User: The target is Integron, from Alphaproteobacteria.

Target sequence: MTAKTQTFLLGMALLAAATTSSGSQEGFKRPSKPVMIEGGTGLDPCSNAYVKGLDPNGDGWLAVKAAPDIKSKRIDKIHNGQEVFVCAERGDWLGVVYIKGDFEPCGVTTDWRETAPYTGPCSSGWAHRKFIEIYAG

Starting nanobody, numbered sequentially: QVQLVESGGGLVQAGGSLRLSCAASGSISRFNSVGWYRQAPGKQRELVAAILRNGYIIYADSVKGRFTLSRDNAKNTVYLQMNSLKPEDTAVYYCNVNSSGYYWGQGTQVTVSS

Co-folded model of the target and the binder:
Amino acid sequence: MTAKTQTFLLGMALLAAATTSSGSQEGFKRPSKPVMIEGGTGLDPCSNAYVKGLDPNGDGWLAVKAAPDIKSKRIDKIHNGQEVFVCAERGDWLGVVYIKGDFEPCGVTTDWRETAPYTGPCSSGWAHRKFIEIYAG
Amino acid sequence: QVQLVESGGGLVQAGGSLRLSCAASGSISRFNSVGWYRQAPGKQRELVAAILRNGYIIYADSVKGRFTLSRDNAKNTVYLQMNSLKPEDTAVYYCNVNSSGYYWGQGTQVTVSS
């Protein structure tokens, strides 16, 4: 009559893992190819940069892509003057982490113990290097 | 929903100075950037100076060392101090903020006579 309690806890753990990995929140806000943050160096893993060179006469914007590929889905738009941290590079694509909306510490201005995908509270994705100016790091 | 009001433009002789002000209706510390663009007749609008959220300041190469951008967060105001003005600085100057897009002031005319 009391043999059921242990089975329920194991079932909930598996369901919780599956549900926490499900789909987009507010659309496709996370990149399908994660931005990897380099660790084990004892140094800050990312460079400070900003978006520049977009045409201000329109609503000029820079695509943030889901992967470092021209064919991948756009997951965000960013504009001239947006601060970004440059944390990775794949060809002409920079892996960026940035604050969107209210301030949240991104957690990429101190060393990381090991290389890992970015899963912190800030936005991340892939942007073309042509419109990114690195100024520190 | 940001309203920007520029002031301080005018006519000045070459080598002179002007100070532009831009008062914002909302908190400027929340924007991705706040600053100034300018547009001369027949030219594209170009960045003059901007302050990023973290306080880093961008200047166009043509104004470095002559122009100084600053902000007063308590007054929601940015200032552009323009020294050693040249005729090439003649333009309409626009206050700009960037958030989810670009927001612009009406523009203020700066004319530098030789």
């Amino acid at each position: 009559m009391t043999a059921k309690t242990q089975t329920f806890l194991l079932g909930m753990a598996l369901l919780a893992a599956a549900t926490t990995s499900s789909g987009s929140q507010e659309g496709f806000k996370r990149p399908s190819k994660p931005v990897m943050i380099e660790g084990g160096t004892g140094l800050d893993p990312c460079s400070n940069a900003y978006v520049k060179g977009l045409d201000p006469n329109g609503d000029g914007w820079l695509a943030v892509k889901a992967a470092p590929d021209i064919k991948s889905k756009r997951i965000d738009k960013i504009h001239n003057g947006q601060e970004v941290f440059v944390c990775a590079e794949r060809g002409d694509w920079l892996g960026v982490v940035y604050i969107k909306g209210d301030f949240e510490p991104c957690g990429v201005t101190t060393d990381w113990r090991e290389t890992a995908p970015y899963t912190g509270p800030c936005s991340s994705g892939w942007a073309h290097r042509k419109f990114i100016e690195i100024y520190a790091g | 929903q940001v309203q920007l009001v520029e002031s301080g433009g005018g006519l000045v002789q070459a080598g002179g100075s002007l100070r532009l002000s831009c008062a914002a209706s909302g908190s400027i510390s929340r924007f991705n950037s706040v600053g100034w663009y300018r547009q001369a007749p027949g030219k594209q609008r170009e960045l003059v100076a901007a302050i990023l959220r973290n306080g880093y300041i961008i200047y166009a190469d043509s104004v470095k060392g002559r122009f100084t951008l600053s902000r007063d967060n308590a007054k929601n105001t940015v200032y552009l101090q323009m020294n050693s003005l040249k005729p090439e600085d003649t333009a309409v100057y626009y206050c700009n903020v960037n958030s989810s897009g670009y927001y612009w002031g009406q523009g203020t005319q700066v004319t530098v006579s030789s």

Reply: Every structure and every effect on binding here is computed, a judgment of how a prediction model rates the interface rather than a measurement.

User: What does R53->Y, in the binder's CDR2, do?

Reply: Predicted binding is much weaker. R53 hydrogen-bonds through its backbone to the target's E83 and through its side chain to the backbone of the target's G101. With tyrosine, the binder cannot be placed reliably. A rigid ring may be a poor substitute for arginine's flexible reach and positive charge beside this acidic stretch. The starting design remains the current lead.

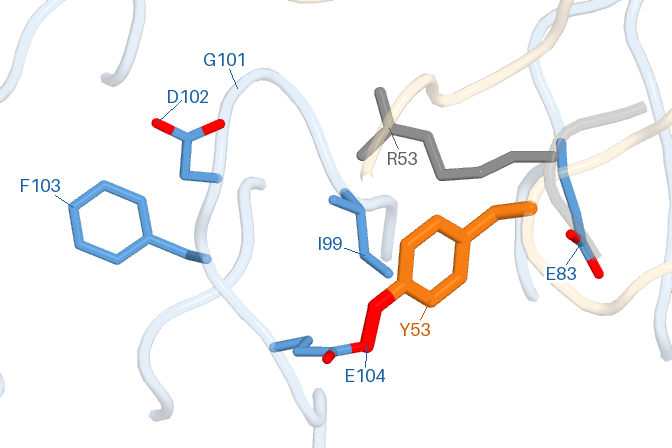
R53->Y is shown near target E83, G101 and F103, with the old side chain gray, the new one orange and target residues blue. These views use one predicted model apiece and draw its polar contacts as dashes; the text goes by what most predictions agree on, which may be fewer bonds.

User: And L52->R, one position earlier?

Reply: This swap is predicted to weaken binding greatly. L52 rests against the target's Y50, G81 and E83, whereas the arginine variant has no dependable binding position. The spot probably suits a compact hydrophobic group better than a long, charged one, even with a glutamate nearby. L52 stays.

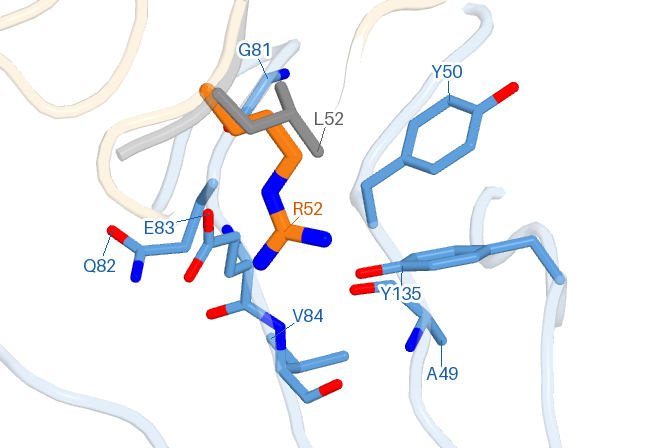
L52->R is overlaid on the earlier design's pose, beside target Y50, G81 and E83.

User: How about N32->Q in CDR1 together with I58->V in CDR2?

Reply: Predicted binding is stronger, and the pair enters the current lead. N32 touches and hydrogen-bonds to the target's Q82, while Q32 keeps only the touch. V58 meets the target's Y50 as isoleucine does. Elsewhere, the binder's N98 loses contact with target H79, and its Y102 loses a hydrogen bond to target N80. These contacts don't explain the gain, and this step cannot tell us which swap is responsible.

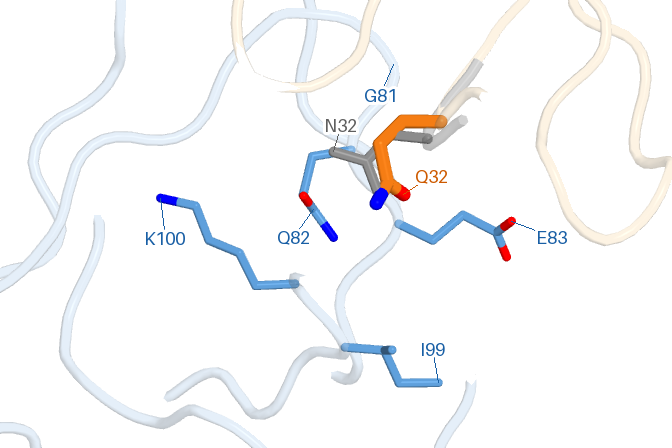
N32->Q is shown with target Q82, I99 and K100.

User: What happens with Y102->K in CDR3?

Reply: The prediction is for far weaker binding. Y102 lies against the target's G60, H79 and N80 and hydrogen-bonds to the backbones of G60 and N80. Lysine offers neither a flat ring nor a hydroxyl, which may be why the binder's placement becomes uncertain. The swap is dropped.

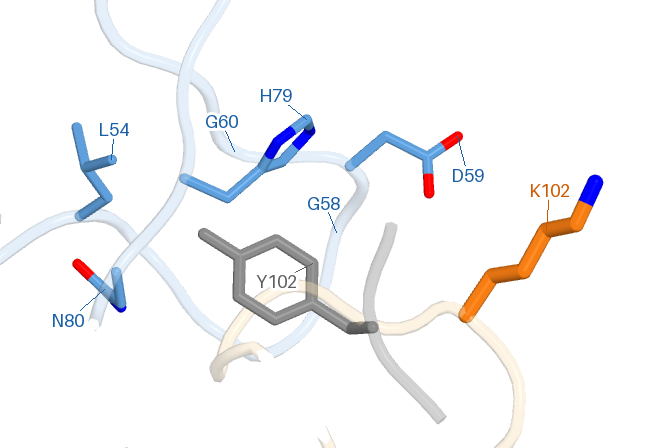
Y102->K is superimposed on the earlier design's pose, near target G60, H79 and N80.

User: What about Y102->W?

Reply: It too is predicted to weaken binding sharply. Tryptophan covers the target's G60, H79 and N80 and extends to P56, and the binder's N98 gains a hydrogen bond to the backbone of target H79. But tyrosine's bonds to the G60 and N80 backbones disappear. Extra surface apparently cannot replace those polar links, so Y102 is retained.

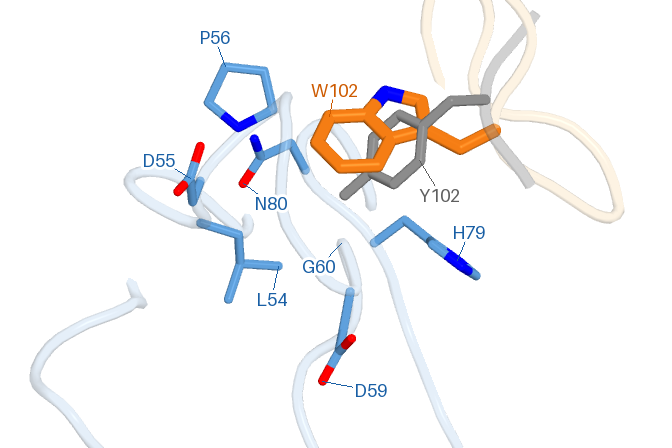
Y102->W is shown among target P56, G60, H79 and N80.

User: How does N98->L, also in CDR3, fare?

Reply: Predicted binding is weaker. N98 hydrogen-bonds to the backbone of the target's N80. Leucine is similar in size and touches target H79, G81 and Q82, but its side chain cannot make that bond. The exchange likely leaves a polar backbone group without a partner. The current lead keeps N98.

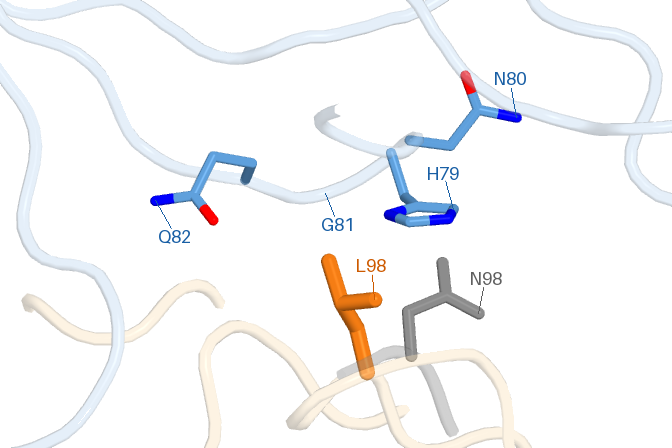
N98->L appears beside target H79, N80, G81 and Q82.

User: And N98->E?

Reply: Binding is predicted to be much weaker. In place of asparagine's link to the target's N80 backbone, there is no trustworthy bound arrangement at all. Glutamate is longer and negative, and it cannot donate a hydrogen bond as an amide does. Taken with leucine, this suggests a preference for a short, neutral, polar side chain, and N98 stays.

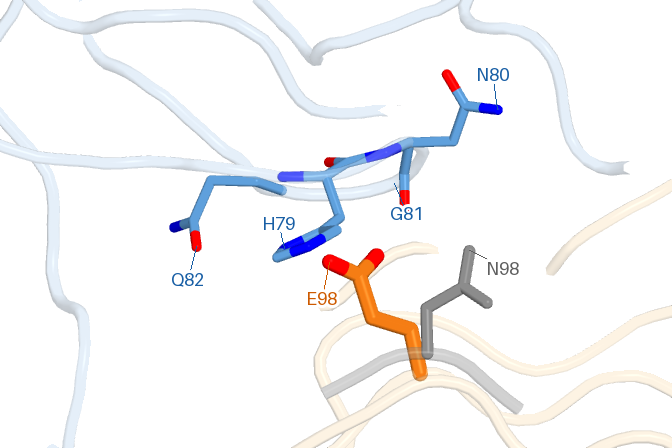
N98->E is laid over the earlier design's pose, near target H79, N80 and Q82.

User: What does Y102->F do?

Reply: It is predicted to weaken binding greatly, and is not kept. Phenylalanine has the same ring that tyrosine sets against the target's G60, H79 and N80, yet the binder no longer settles convincingly anywhere. Only the hydroxyl is missing, which points to its hydrogen bonds with the G60 and N80 backbones as an anchor.

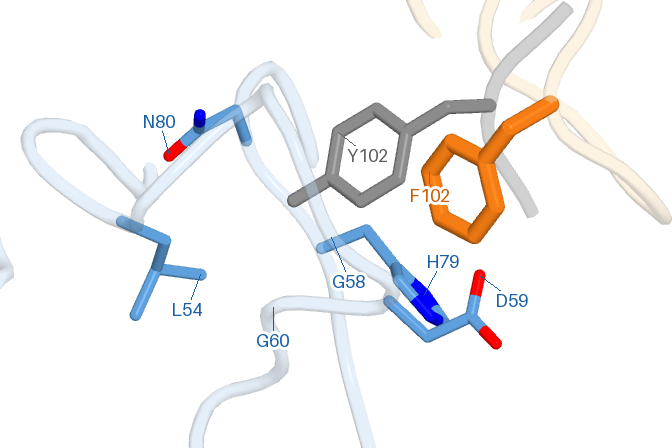
Y102->F is overlaid on the earlier design's pose, beside target G60, H79 and N80.

User: Back in CDR2, what about N54->S?

Reply: Predicted binding is much stronger, and S54 joins the current lead. N54 presses against the target's E83, bonds to it through both backbone and side chain, and hydrogen-bonds to target Y135. Serine keeps the bonds to E83 but loses the other contacts in this structure. A small hydroxyl may serve the glutamate with less crowding, though the contacts alone don't account for so large a gain.

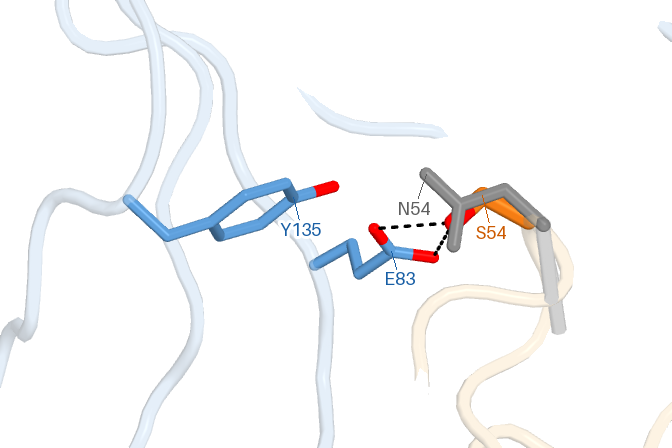
N54->S is shown with target E83 and Y135.

User: And Y56->H, in the same loop?

Reply: Predicted binding is essentially unchanged. Tyrosine and histidine both lean on the target's Y135, so either flat ring seems adequate here. With no advantage to the swap, Y56 remains.

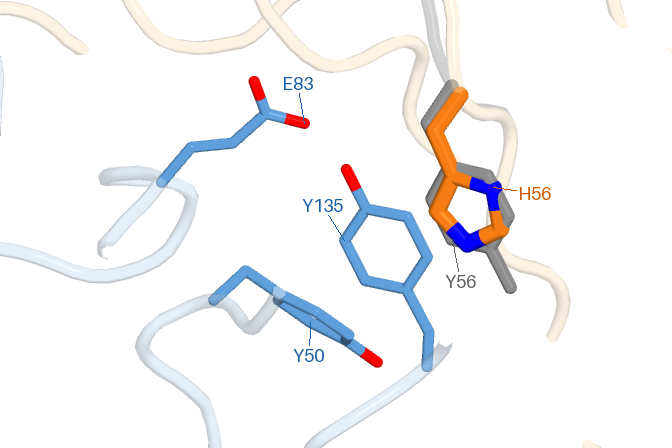
Y56->H is shown near target Y50, E83 and Y135.

User: What if Q32->N restores the original CDR1 residue?

Reply: That is predicted to weaken binding, so Q32 stays. In the current lead, Q32 touches and hydrogen-bonds to the target's Q82, and asparagine does the same. The losses lie elsewhere: the binder's R53 lets go of the target's G101 backbone, and its Y102 loses both its bond and its contact with target G60. The longer amide may let the whole binder sit better. This also suggests that glutamine contributes to the earlier paired gain.

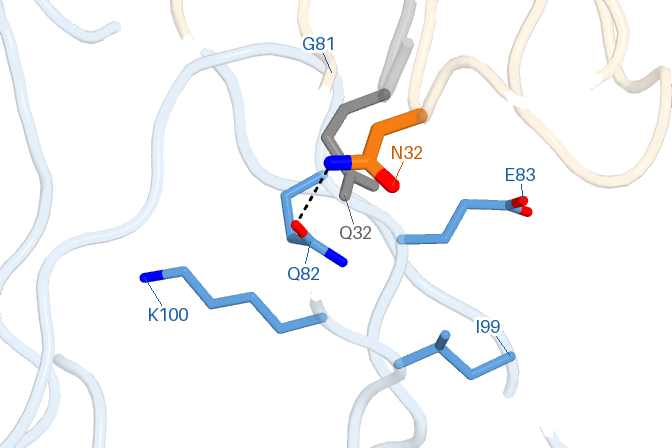
Q32->N is shown beside target Q82, I99 and K100.

User: How does Y102->R turn out?

Reply: Predicted binding is far weaker. Tyrosine here contacts the target's P56, G60, H79 and N80 and bonds to the G60 and N80 backbones. Arginine still touches H79 but bonds to the backbones of P56 and G58 instead, while the binder's Q32 loses its snug contact with target Q82. As with lysine, tryptophan and phenylalanine, the likely problem is the absence of a hydroxyl held in place by a ring. Y102 is kept.

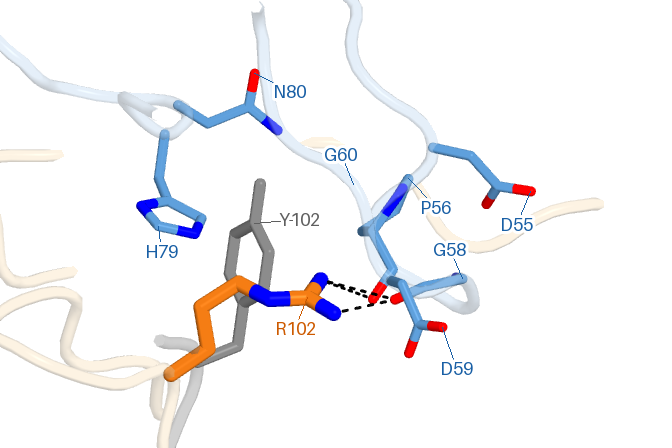
Y102->R is shown among target P56, G58, G60, H79 and N80.

User: What about S54->R in CDR2?

Reply: The swap is predicted to weaken binding. Arginine keeps the backbone bond to the target's E83, lies along E83 and F85, and hydrogen-bonds to N48, but serine's side-chain bond to E83 is gone. Since asparagine makes that bond and also trails serine, small size probably matters as well. S54 stays.

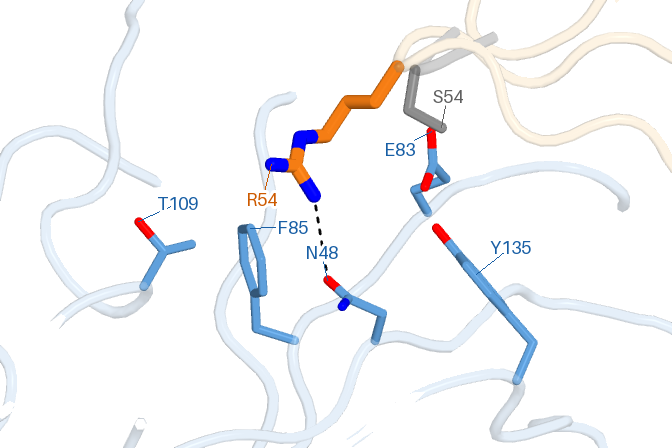
S54->R is shown with target N48, E83 and F85.

User: And S99->K in CDR3?

Reply: Predicted binding is stronger, and K99 goes into the current lead. S99 only grazes the target's H79, and lysine makes no consistent contact with the target. Elsewhere, the binder's R53 comes to rest on target F103, and its N98 gains a bond to the backbone of target H79. The benefit seems indirect, perhaps from a shift in the loop or a general attraction to the target's acidic surface.

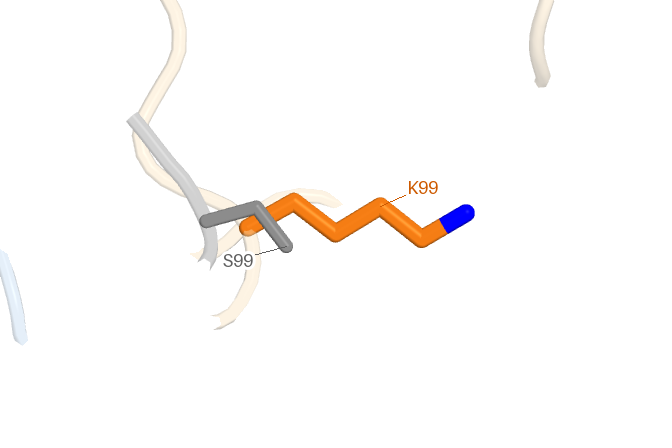
S99->K is shown with no target residue near enough to draw.

User: What do R53->S in CDR2 and G101->M in the binder's CDR3 do together?

Reply: Predicted binding is much weaker, and neither is kept. S53 retains the backbone bond to the target's E83 and adds a side-chain one, but loses arginine's contact with target F103. The binder's G101 just brushes target H79, and methionine finds no lasting partner. The binder's Q32 and N98 also lose their bonds to the backbones of target I99 and H79, respectively. Either swap, or both, could be responsible.

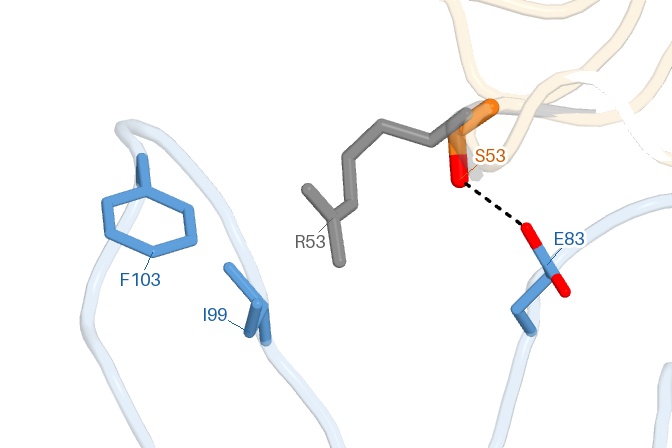
R53->S is shown near target E83, I99 and F103.

User: What about G101->N alone in the binder?

Reply: It is predicted to weaken binding. Like glycine, asparagine only skims the target's H79. The binder's Q32 gains a bond to the backbone of target K100, while its R53 loses contact with target F103. Local contacts explain little, but glycine may allow a CDR3 backbone shape that other residues disfavor. The glycine stays.

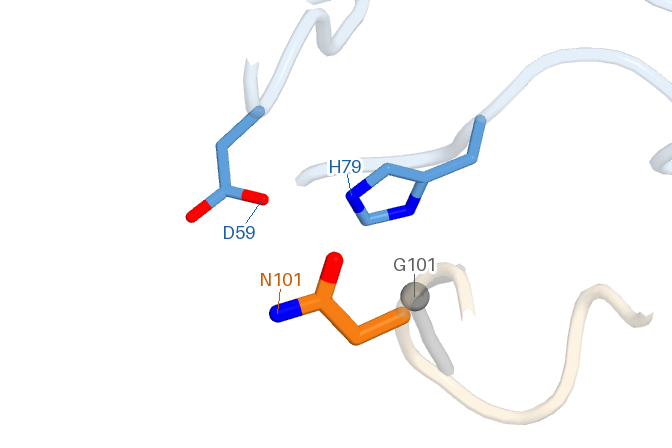
G101->N is shown beside target D59 and H79.

User: And V58->I, back to the starting residue in CDR2?

Reply: Predicted binding is about the same, so V58 remains. Both branched hydrophobic side chains sit against the target's Y50. Together with the reversal at position 32, this suggests that N32->Q supplies most of the earlier paired gain, although both reversals come in later backgrounds.

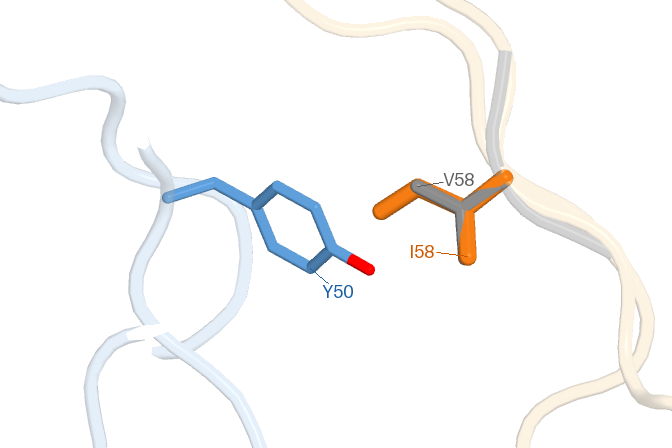
V58->I is shown against target Y50.

User: Which design is best overall, and what does this target want from a binder?

Reply: The best carries N32->Q, N54->S, I58->V and S99->K. Its predicted binding is much stronger than that of the starting design, and its interface is modelled with confidence.

Final sequence: QVQLVESGGGLVQAGGSLRLSCAASGSISRFQSVGWYRQAPGKQRELVAAILRSGYIVYADSVKGRFTLSRDNAKNTVYLQMNSLKPEDTAVYYCNVNKSGYYWGQGTQVTVSS

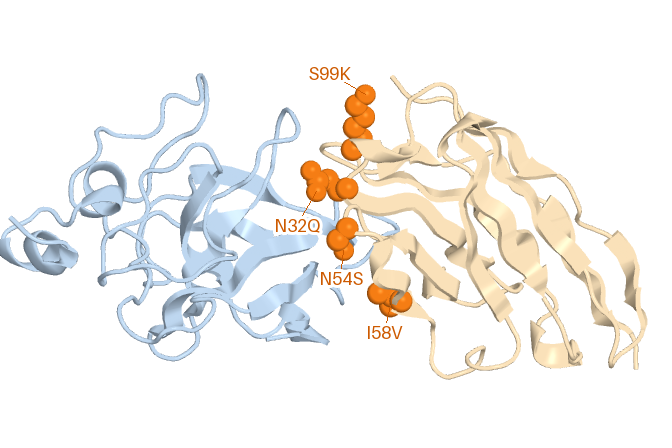
The final complex is shown with the target pale blue, the binder pale orange and side chains that differ from the start as orange spheres.

The predictions favor precise hydrogen bonds to the target's loop backbone. In CDR3, that means tyrosine at 102, reaching target G60 and N80, and a short neutral amide at 98, reaching target H79 and N80. Glycine is preferred at 101, and lysine at 99 appears to help indirectly.

In CDR2, they favor leucine at 52 against target Y50, G81 and E83, arginine at 53 beside F103, and a small serine at 54. The backbones of 53 and 54 both bond to target E83, and in the final model the serine also reaches Y135. There is more freedom at 56, where tyrosine or histidine meets target Y135, and at 58, where valine or isoleucine meets Y50.

In CDR1, glutamine is favored at 32, bonding to target Q82 and the I99 backbone. The binder's S33 touches target G81, and its framework Y37 and W104 meet P56, but these positions are untested.

The predictions argue against replacing Y102, even with another aromatic, and against arginine at 52, tyrosine at 53, larger side chains at 54, and leucine or glutamate at 98. Added contact surface is not favored when it costs a well-placed hydrogen bond.